# Fitting an antibody to a phage tail assembly protein

How does a binder grip a surface where acidic, basic and greasy side chains lie close together? Burying a charge costs energy unless a partner replaces its surrounding water, while nonpolar patches call for a close fit. That is the problem posed by this phage tail assembly protein from an unclassified Brevundimonas, whose sequence here may cover only one domain.

Target sequence: MTDKTPTAVAVASSNITVVKDSDGRELHIKKLNTLEGAKLTRACGDAASNQPYMIYATLAASVRQIDDTPMQFPKSVDQVESLIGRLDDAGMEAVARWAESLAPQNQDDVWSAAKN

Starting antibody Fv: VH: QVQLQQSDAELVKPGASVKISCKASGYDFTNWFMHWAKQKPEQGLEWIGYIKVENGSTKYNEKFKGKATLTADKSSSTAYMQLNSLTSEDSAVYFCKRSWIDHWGQGTTLTVSS VL: DIQMTQSPASLSVSVGETVTITCRASENTDQSWAWYQQKQGKSPQLLVYAVDELADGVPSRFSGSGSGTQYSLKINSLQSEDFGSYYCQHSYDSLETFGGGTRLEIK

The predicted pose of the binder on its target:
Amino acid sequence: MTDKTPTAVAVASSNITVVKDSDGRELHIKKLNTLEGAKLTRACGDAASNQPYMIYATLAASVRQIDDTPMQFPKSVDQVESLIGRLDDAGMEAVARWAESLAPQNQDDVWSAAKN
Amino acid sequence: QVQLQQSDAELVKPGASVKISCKASGYDFTNWFMHWAKQKPEQGLEWIGYIKVENGSTKYNEKFKGKATLTADKSSSTAYMQLNSLTSEDSAVYFCKRSWIDHWGQGTTLTVSS
Amino acid sequence: DIQMTQSPASLSVSVGETVTITCRASENTDQSWAWYQQKQGKSPQLLVYAVDELADGVPSRFSGSGSGTQYSLKINSLQSEDFGSYYCQHSYDSLETFGGGTRLEIK
Repeated sequence: MTDKTPTAVAVASSNITVVKDSDGRELHIKKLNTLEGAKLTRACGDAASNQPYMIYATLAASVRQIDDTPMQFPKSVDQVESLIGRLDDAGMEAVARWAESLAPQNQDDVWSAAKN
Repeated sequence: QVQLQQSDAELVKPGASVKISCKASGYDFTNWFMHWAKQKPEQGLEWIGYIKVENGSTKYNEKFKGKATLTADKSSSTAYMQLNSLTSEDSAVYFCKRSWIDHWGQGTTLTVSS
Repeated sequence: DIQMTQSPASLSVSVGETVTITCRASENTDQSWAWYQQKQGKSPQLLVYAVDELADGVPSRFSGSGSGTQYSLKINSLQSEDFGSYYCQHSYDSLETFGGGTRLEIK
């Protein structure tokens, strides 16, 4: 296992990954911590019971900056959807690909989790 | 420890050109835009433009088109701003900076004296 | 291009007071906003980014807020080290615009 979480943004404090979307934009992505996840759930309100919606919201909220423009952390469903629209298909696909890279990847890991 | 180290102060004649450097360290230079700003004594900040280090593309404040030219050298992690056709209105402190992540160069004072 | 107005241009206040500095944009761009403090002869220092996110190491007496075309920096219980110049910055597609600045002086 040689994966590292290099951070080019703030040497002192962040685990930010920079990826490039199909439109050539640089997305600065950080996994939500527990507090951020709770705040996002609150921001989504009634939509938080919709698991597909929460997947989109979580992906979008993980993008902290597009190129050199930092994004406000969404505080409402309107802001979540505004951020999704700003990312567009290209941005959402890129952050989704990043999120997939965090999941367990081999059959043994999946098998072990299922047996528990 | 991100650092942006700018070149020394310049004293130049009107009509000349100057090239200010900004050497970056402590981060992946290619993953960030480099921005430049101008500040005249006792005046506000003016945004000049940026360079996207990854591919060399630039954008400028309309006021500075033709005045400033931004370049970057990936191998030395150094950004450059050339200012042309200098006049006394160009006398200022010039900063390089990354966007909102709070790293500014120390500033380069340019004095254009007739 | 976005036109920005920062107010007030200068303000004379005492330690312990609460201050609000405001920036207004000519149009709603729904983009990122930052605030900087600059001491004379020094580079600007980031206080707030993304409208309301406090930069690392910045005291909690600083806060940012706003939406639409109006954004504010609030400083509660001013300290002697808070005097200096303050600038807002708007960012849209990495294009930046600075406010005209506010000089905060001790009364």

All structures and binding outcomes are computational estimates, and none has been measured. Numbering is sequential along each chain. Antibody residues are marked heavy-chain or light-chain, and unmarked residues belong to the target. Each round makes substitutions in the parent, the best design so far. The starting design has no reliably predicted pose.

## Round 1

What happens when heavy-chain F33Y adds a hydroxyl in CDR-H1 and light-chain D52E lengthens an acid in CDR-L2? Neither original residue has dependable contacts.

Predicted binding is weaker, and the starting design stays. The variant also lacks a reliable pose, so contacts cannot explain the loss.

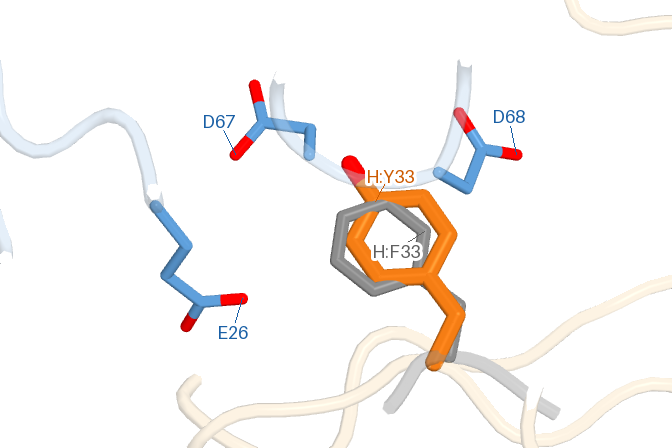
Heavy-chain F33Y is shown with E26, D67 and D68, with the old side chain gray, the new one orange and target residues blue, as in all close-ups. Each close-up shows one of several predicted models, with close polar atoms joined by dashes; the text goes by what most predictions agree on, which may be fewer bonds.

## Round 2

How does heavy-chain I101L, in CDR-H3, fare? It moves the branch point of a nonpolar side chain with no established partner.

The modelled interface deteriorates. The pose remains uncertain and offers no explanation, and isoleucine is kept.

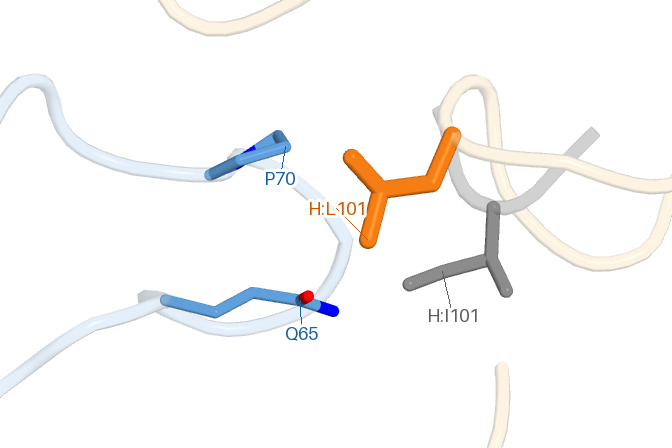
Heavy-chain I101L is shown with Q65 and P70, the old binder overlaid on the new pose.

## Round 3

What follows from heavy-chain R98E, a charge reversal in CDR-H3, together with light-chain D30L, which makes a CDR-L1 acid nonpolar? Neither old residue can be placed against the target.

The pair weakens predicted binding and is dropped. With no trustworthy pose, the cause is unclear.

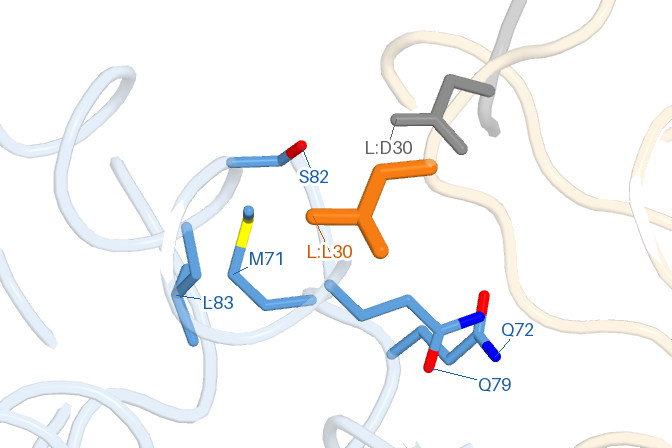
Light-chain D30L is shown with M71, Q72, Q79, S82 and L83.

## Round 4

What does light-chain D52E do alone? The aspartate, still without known partners, gives way to an acid one carbon longer.

Predicted binding is weaker, so aspartate stays. No dependable contacts emerge, but the result shows that this substitution is unfavorable even without heavy-chain F33Y.

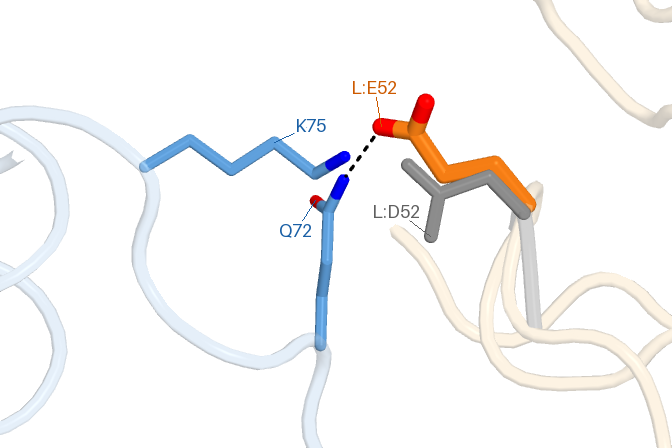
Light-chain D52E is shown with Q72 and K75.

## Round 5

What comes of heavy-chain W100S, which replaces a bulky CDR-H3 ring with a small hydroxyl side chain? The tryptophan has no reliable position on the target.

The modelled interface improves, and this variant becomes the parent. A credible pose appears, in which the serine's backbone hydrogen-bonds to D68 and its side chain to the backbone of D68. The smaller residue probably lets CDR-H3 approach this target loop closely enough for such short-range bonds.

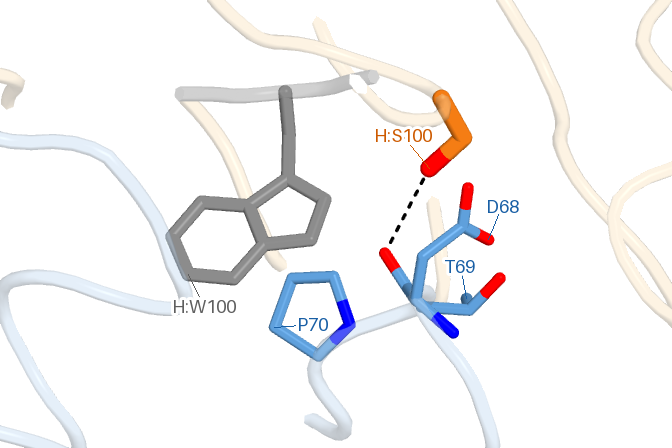
Heavy-chain W100S is shown with D68, T69 and P70, the old binder overlaid on the new pose.

## Round 6

How do heavy-chain S100K and light-chain Q31T fare together? The serine bonds to D68. The CDR-L1 glutamine rests against Q72 and Q79 and hydrogen-bonds to the backbone of Q79.

Predicted binding is weaker, and the parent stands. The pose becomes uncertain. Lysine might seem a natural partner for D68, but it may be too long here, and threonine may be too short to reach Q79. Either could be responsible.

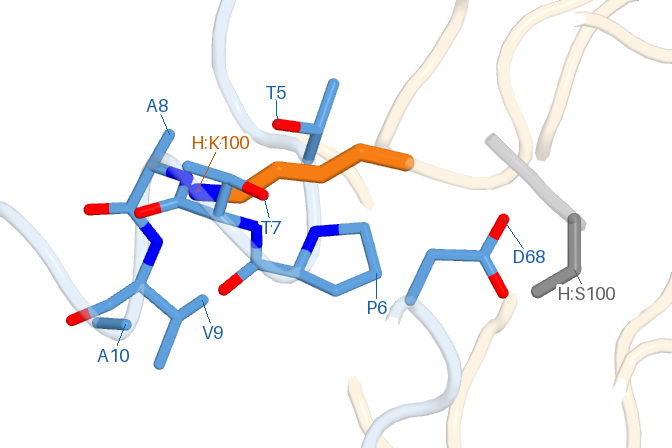
Heavy-chain S100K is shown with residues T5 to A10 and D68, the variant overlaid on the earlier pose.

## Round 7

What is the effect of light-chain D52S with light-chain S94L? The aspartate forms a hydrogen bond with Q72 and a salt bridge with K75, while the CDR-L3 serine hydrogen-bonds to D68.

The modelled interface deteriorates sharply, and both are discarded. No reliable pose remains. Serine cannot form the salt bridge and leucine has no hydroxyl for D68, so both losses plausibly contribute.

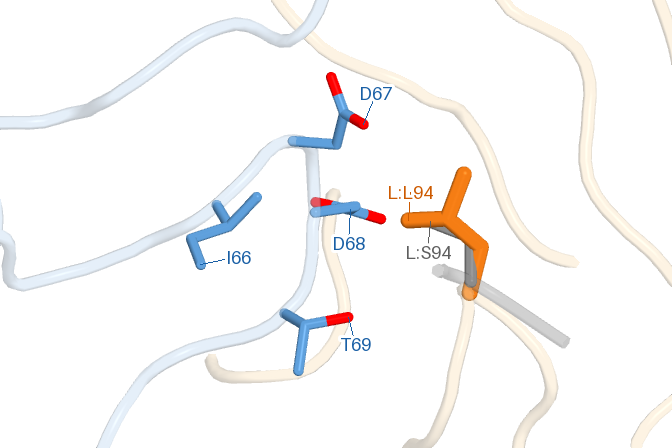
Light-chain S94L is shown with I66, D67, D68 and T69.

## Round 8

What do heavy-chain S100Y and heavy-chain D102T do to CDR-H3? The serine bonds to D68, whereas the aspartate only grazes T5 and P6.

Predicted binding weakens, leaving the parent in place. The variant has no dependable pose. Tyrosine keeps a hydroxyl but carries it on a large ring, which may crowd the target loop, although the threonine could also matter.

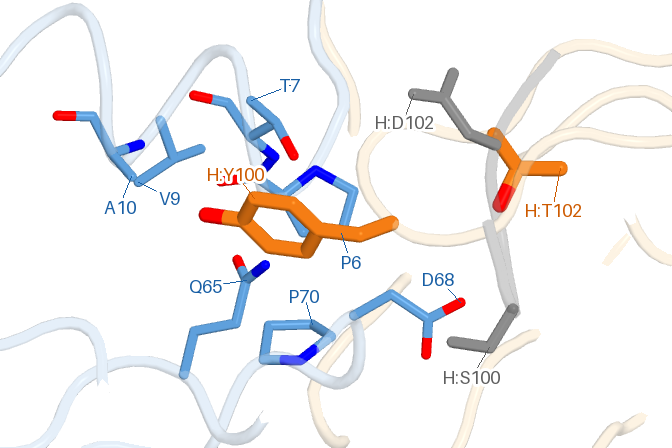
Heavy-chain S100Y and D102T are shown with target residues including P6, T7, D68 and P70, the variant overlaid on the earlier pose.

## Round 9

How does CDR-H1 respond to heavy-chain D28T and heavy-chain W32Y? The aspartate has no consistent target contact, and the tryptophan lies against T7.

Predicted binding is stronger, and both substitutions enter the parent. Neither new residue touches the target consistently. Instead, R86 gains packing from light-chain D30 and hydrogen bonds from light-chain S32 and the backbone of light-chain S91. The antibody may settle differently, though neither substitution can be credited alone.

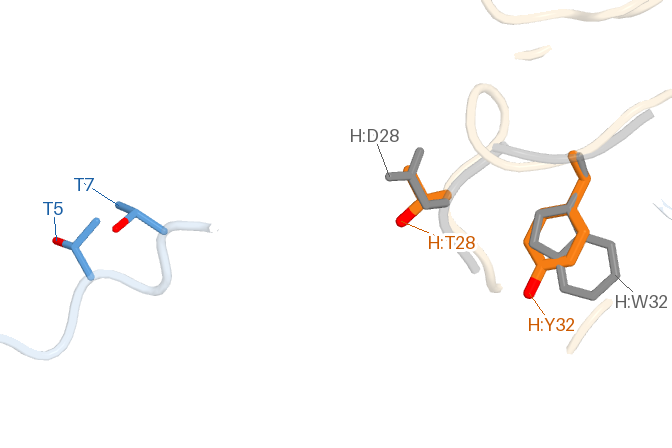
Heavy-chain W32Y and D28T are shown with T5 and T7.

## Round 10

What happens with heavy-chain S99R, in CDR-H3, and light-chain S94F? The heavy-chain serine hydrogen-bonds to the backbone of D68, and the light-chain serine also bonds to D68.

Predicted binding is much weaker, and both serines are retained. The pose is no longer reliable. Large side chains probably crowd the space around D68, outweighing any attraction that arginine offers.

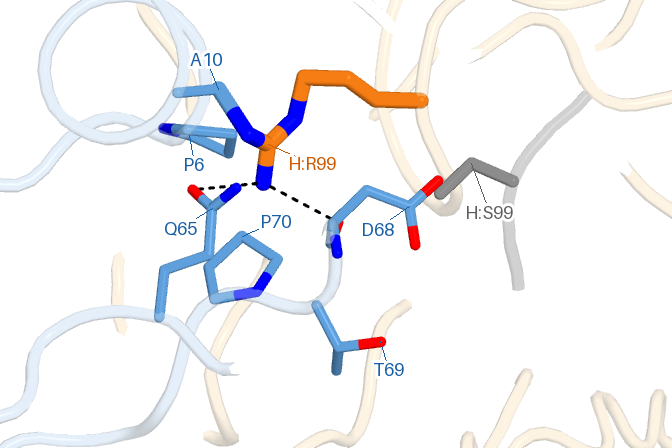
Heavy-chain S99R is shown with P6, A10, Q65, D68, T69 and P70.

## Round 11

How do heavy-chain H35L and light-chain D93T compare with the parent? The CDR-H1 histidine hydrogen-bonds to D68, and the CDR-L3 aspartate forms salt bridges with R25 and R86.

The modelled interface deteriorates greatly, so the parent is kept. No credible pose survives. Leucine cannot replace the histidine's bond and threonine has no charge, so the pair likely deprives both acidic and basic target residues of partners.

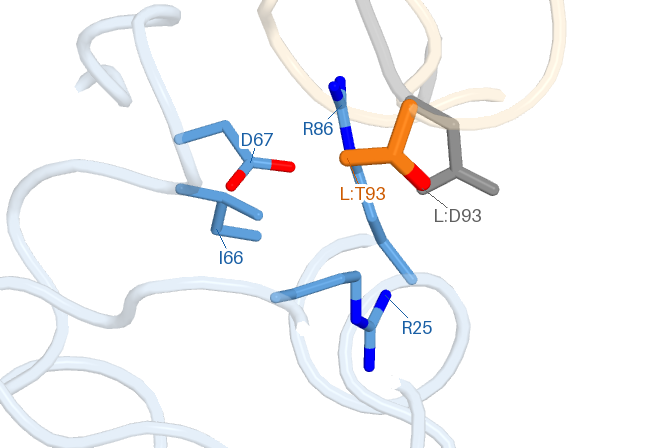
Light-chain D93T is shown with R25, I66, D67 and R86.

## Round 12

What does heavy-chain S100N, a somewhat larger polar residue, do alone? In this parent the serine hydrogen-bonds to both D68 and T69.

Predicted binding is weaker, and serine stays. Asparagine makes no lasting target contact. Light-chain S32 and S91 also lose their bonds to R86, and light-chain D93 loses its bridge to R25. Since tryptophan, lysine and tyrosine also appear in poorer designs, this position seems to need small size as well as polarity.

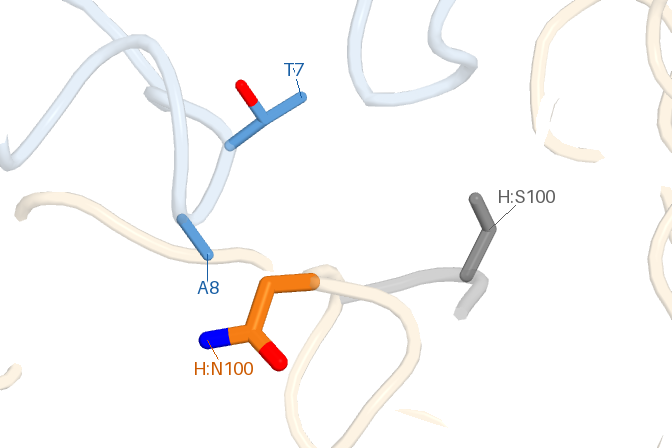
Heavy-chain S100N is shown with T7 and A8, the old binder overlaid on the new pose.

## Round 13

What results from heavy-chain Y32E with light-chain Q31M? The tyrosine has no regular target contact. The glutamine lies against Q72 and Q79, with a backbone-to-backbone hydrogen bond to Q72 and another bond to the backbone of Q79.

The modelled interface improves, making this the new parent. Methionine gives up the bond to Q79 but keeps the other contacts and extends its packing to P74 and L83, nonpolar residues that plausibly suit it. The glutamate has no consistent partner. In CDR-H2, heavy-chain K52 gains a hydrogen bond to the backbone of G24, and heavy-chain E54 a salt bridge with K20. Either substitution may contribute to the gain.

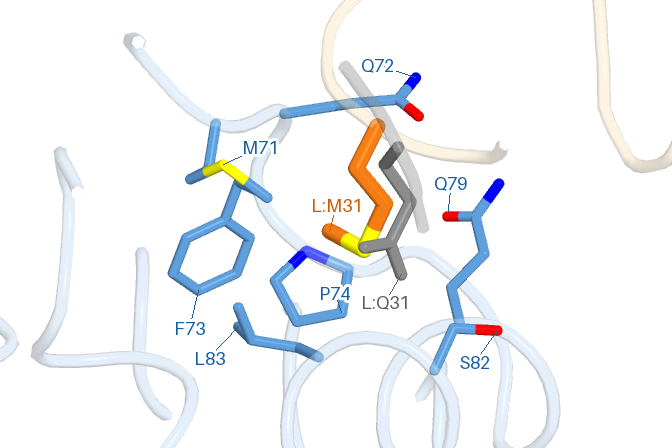
Light-chain Q31M is shown with target residues including Q72, P74, Q79 and L83.

## Round 14

How does light-chain M31S fare alongside light-chain Y92W? The methionine contacts Q72, P74, Q79 and L83, and the CDR-L3 tyrosine rests on R86.

Predicted binding is far weaker, and neither is adopted. Serine keeps its backbone bond and packing with Q72 but loses the rest, while tryptophan still rests on R86. The pose shifts, bringing light-chain Y49 against P6 and breaking the bond from heavy-chain K52 to G24. Lost packing is a likely cause, though the larger ring may share the blame.

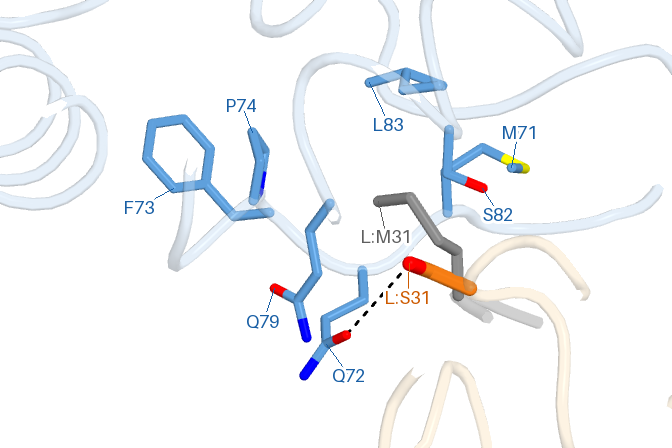
Light-chain M31S is shown with residues M71 to P74, Q79, S82 and L83.

## Round 15

What comes of heavy-chain F33Q together with light-chain S94T? The phenylalanine lies against D67 and D68, and the serine hydrogen-bonds to D68.

The modelled interface deteriorates severely, and the parent remains. Glutamine only brushes D68, and threonine makes no stable contact despite its hydroxyl. The links from heavy-chain K52 to G24, heavy-chain E54 to K20 and light-chain D93 to R25 also disappear. A poorer fit around D68 may loosen the neighboring interface.

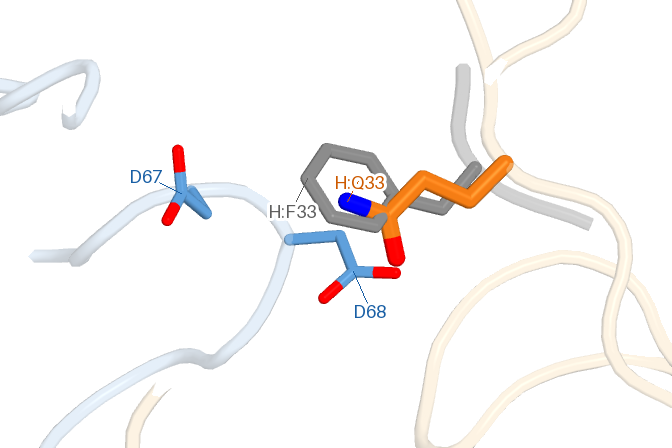
Heavy-chain F33Q is shown with D67 and D68.

## Round 16

What does heavy-chain K52R change? The lysine hydrogen-bonds to the backbone of G24 and sits near the like-charged K20.

Predicted binding is essentially unchanged, so lysine stays. Arginine keeps both features and adds a salt bridge with D67. The cost of shedding water may offset that bridge, but the contacts alone do not explain the lack of gain.

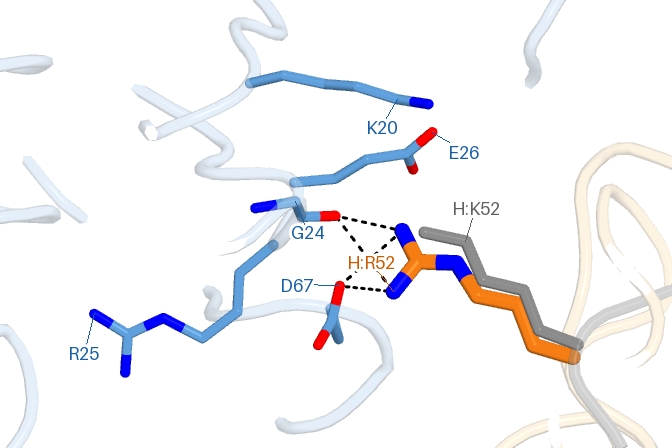
Heavy-chain K52R is shown with K20, G24, R25, E26 and D67.

## Round 17

What does light-chain M31S do by itself? The methionine bonds through its backbone to Q72 and packs against Q72, P74, Q79 and L83.

Predicted binding is much weaker, and methionine is retained. The variant has no reliable pose. Shortening this side chain is therefore enough for a large loss, probably because serine cannot span the patch between the target's loop and helix.

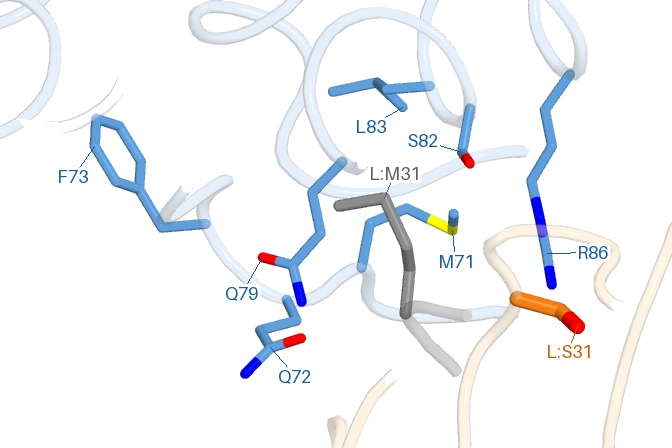
Light-chain M31S is shown with target residues including Q72, Q79, L83 and R86, the variant overlaid on the earlier pose.

## What this target wants from a binder

The best design comes from round 13 and carries heavy-chain D28T, W32E and W100S with light-chain Q31M. Its predicted binding is far stronger than that of the start, although confidence in the modelled interface is only moderate.

Final antibody Fv: VH: QVQLQQSDAELVKPGASVKISCKASGYTFTNEFMHWAKQKPEQGLEWIGYIKVENGSTKYNEKFKGKATLTADKSSSTAYMQLNSLTSEDSAVYFCKRSSIDHWGQGTTLTVSS VL: DIQMTQSPASLSVSVGETVTITCRASENTDMSWAWYQQKQGKSPQLLVYAVDELADGVPSRFSGSGSGTQYSLKINSLQSEDFGSYYCQHSYDSLETFGGGTRLEIK

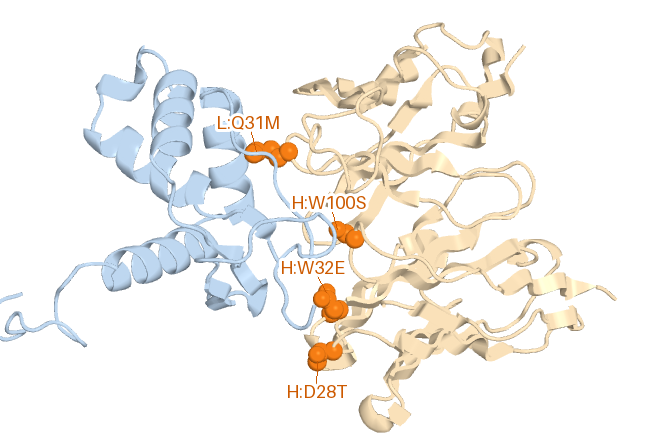
The final complex is shown with the target pale blue, the binder pale orange and side chains that differ from the start as orange spheres.

The predictions favor a close fit around D68, with serine at heavy-chain 100 and a long, nonpolar methionine at light-chain 31 reaching P74 and L83. Single substitutions support both choices, though methionine's advantage over glutamine is not isolated. Paired substitutions suggest also keeping the other partners of D68: small hydroxyl residues at heavy-chain 99 and light-chain 94, the hydrogen-bonding heavy-chain H35 and the aromatic heavy-chain F33.

Around this center, the favored design places acids opposite the target's bases: light-chain D52 at K75, light-chain D93 at R25 and heavy-chain E54 at K20. R86 receives hydrogen bonds from light-chain D30, S32, H90 and S91, and packing from light-chain Y92. Heavy-chain I101 and the framework residue light-chain Y49 cover P70, while heavy-chain 52 accepts lysine or arginine.

The predictions argue against adding bulk near D68, shortening light-chain 31 or stripping charged target residues of their partners, and an extra salt bridge is no guarantee of a gain.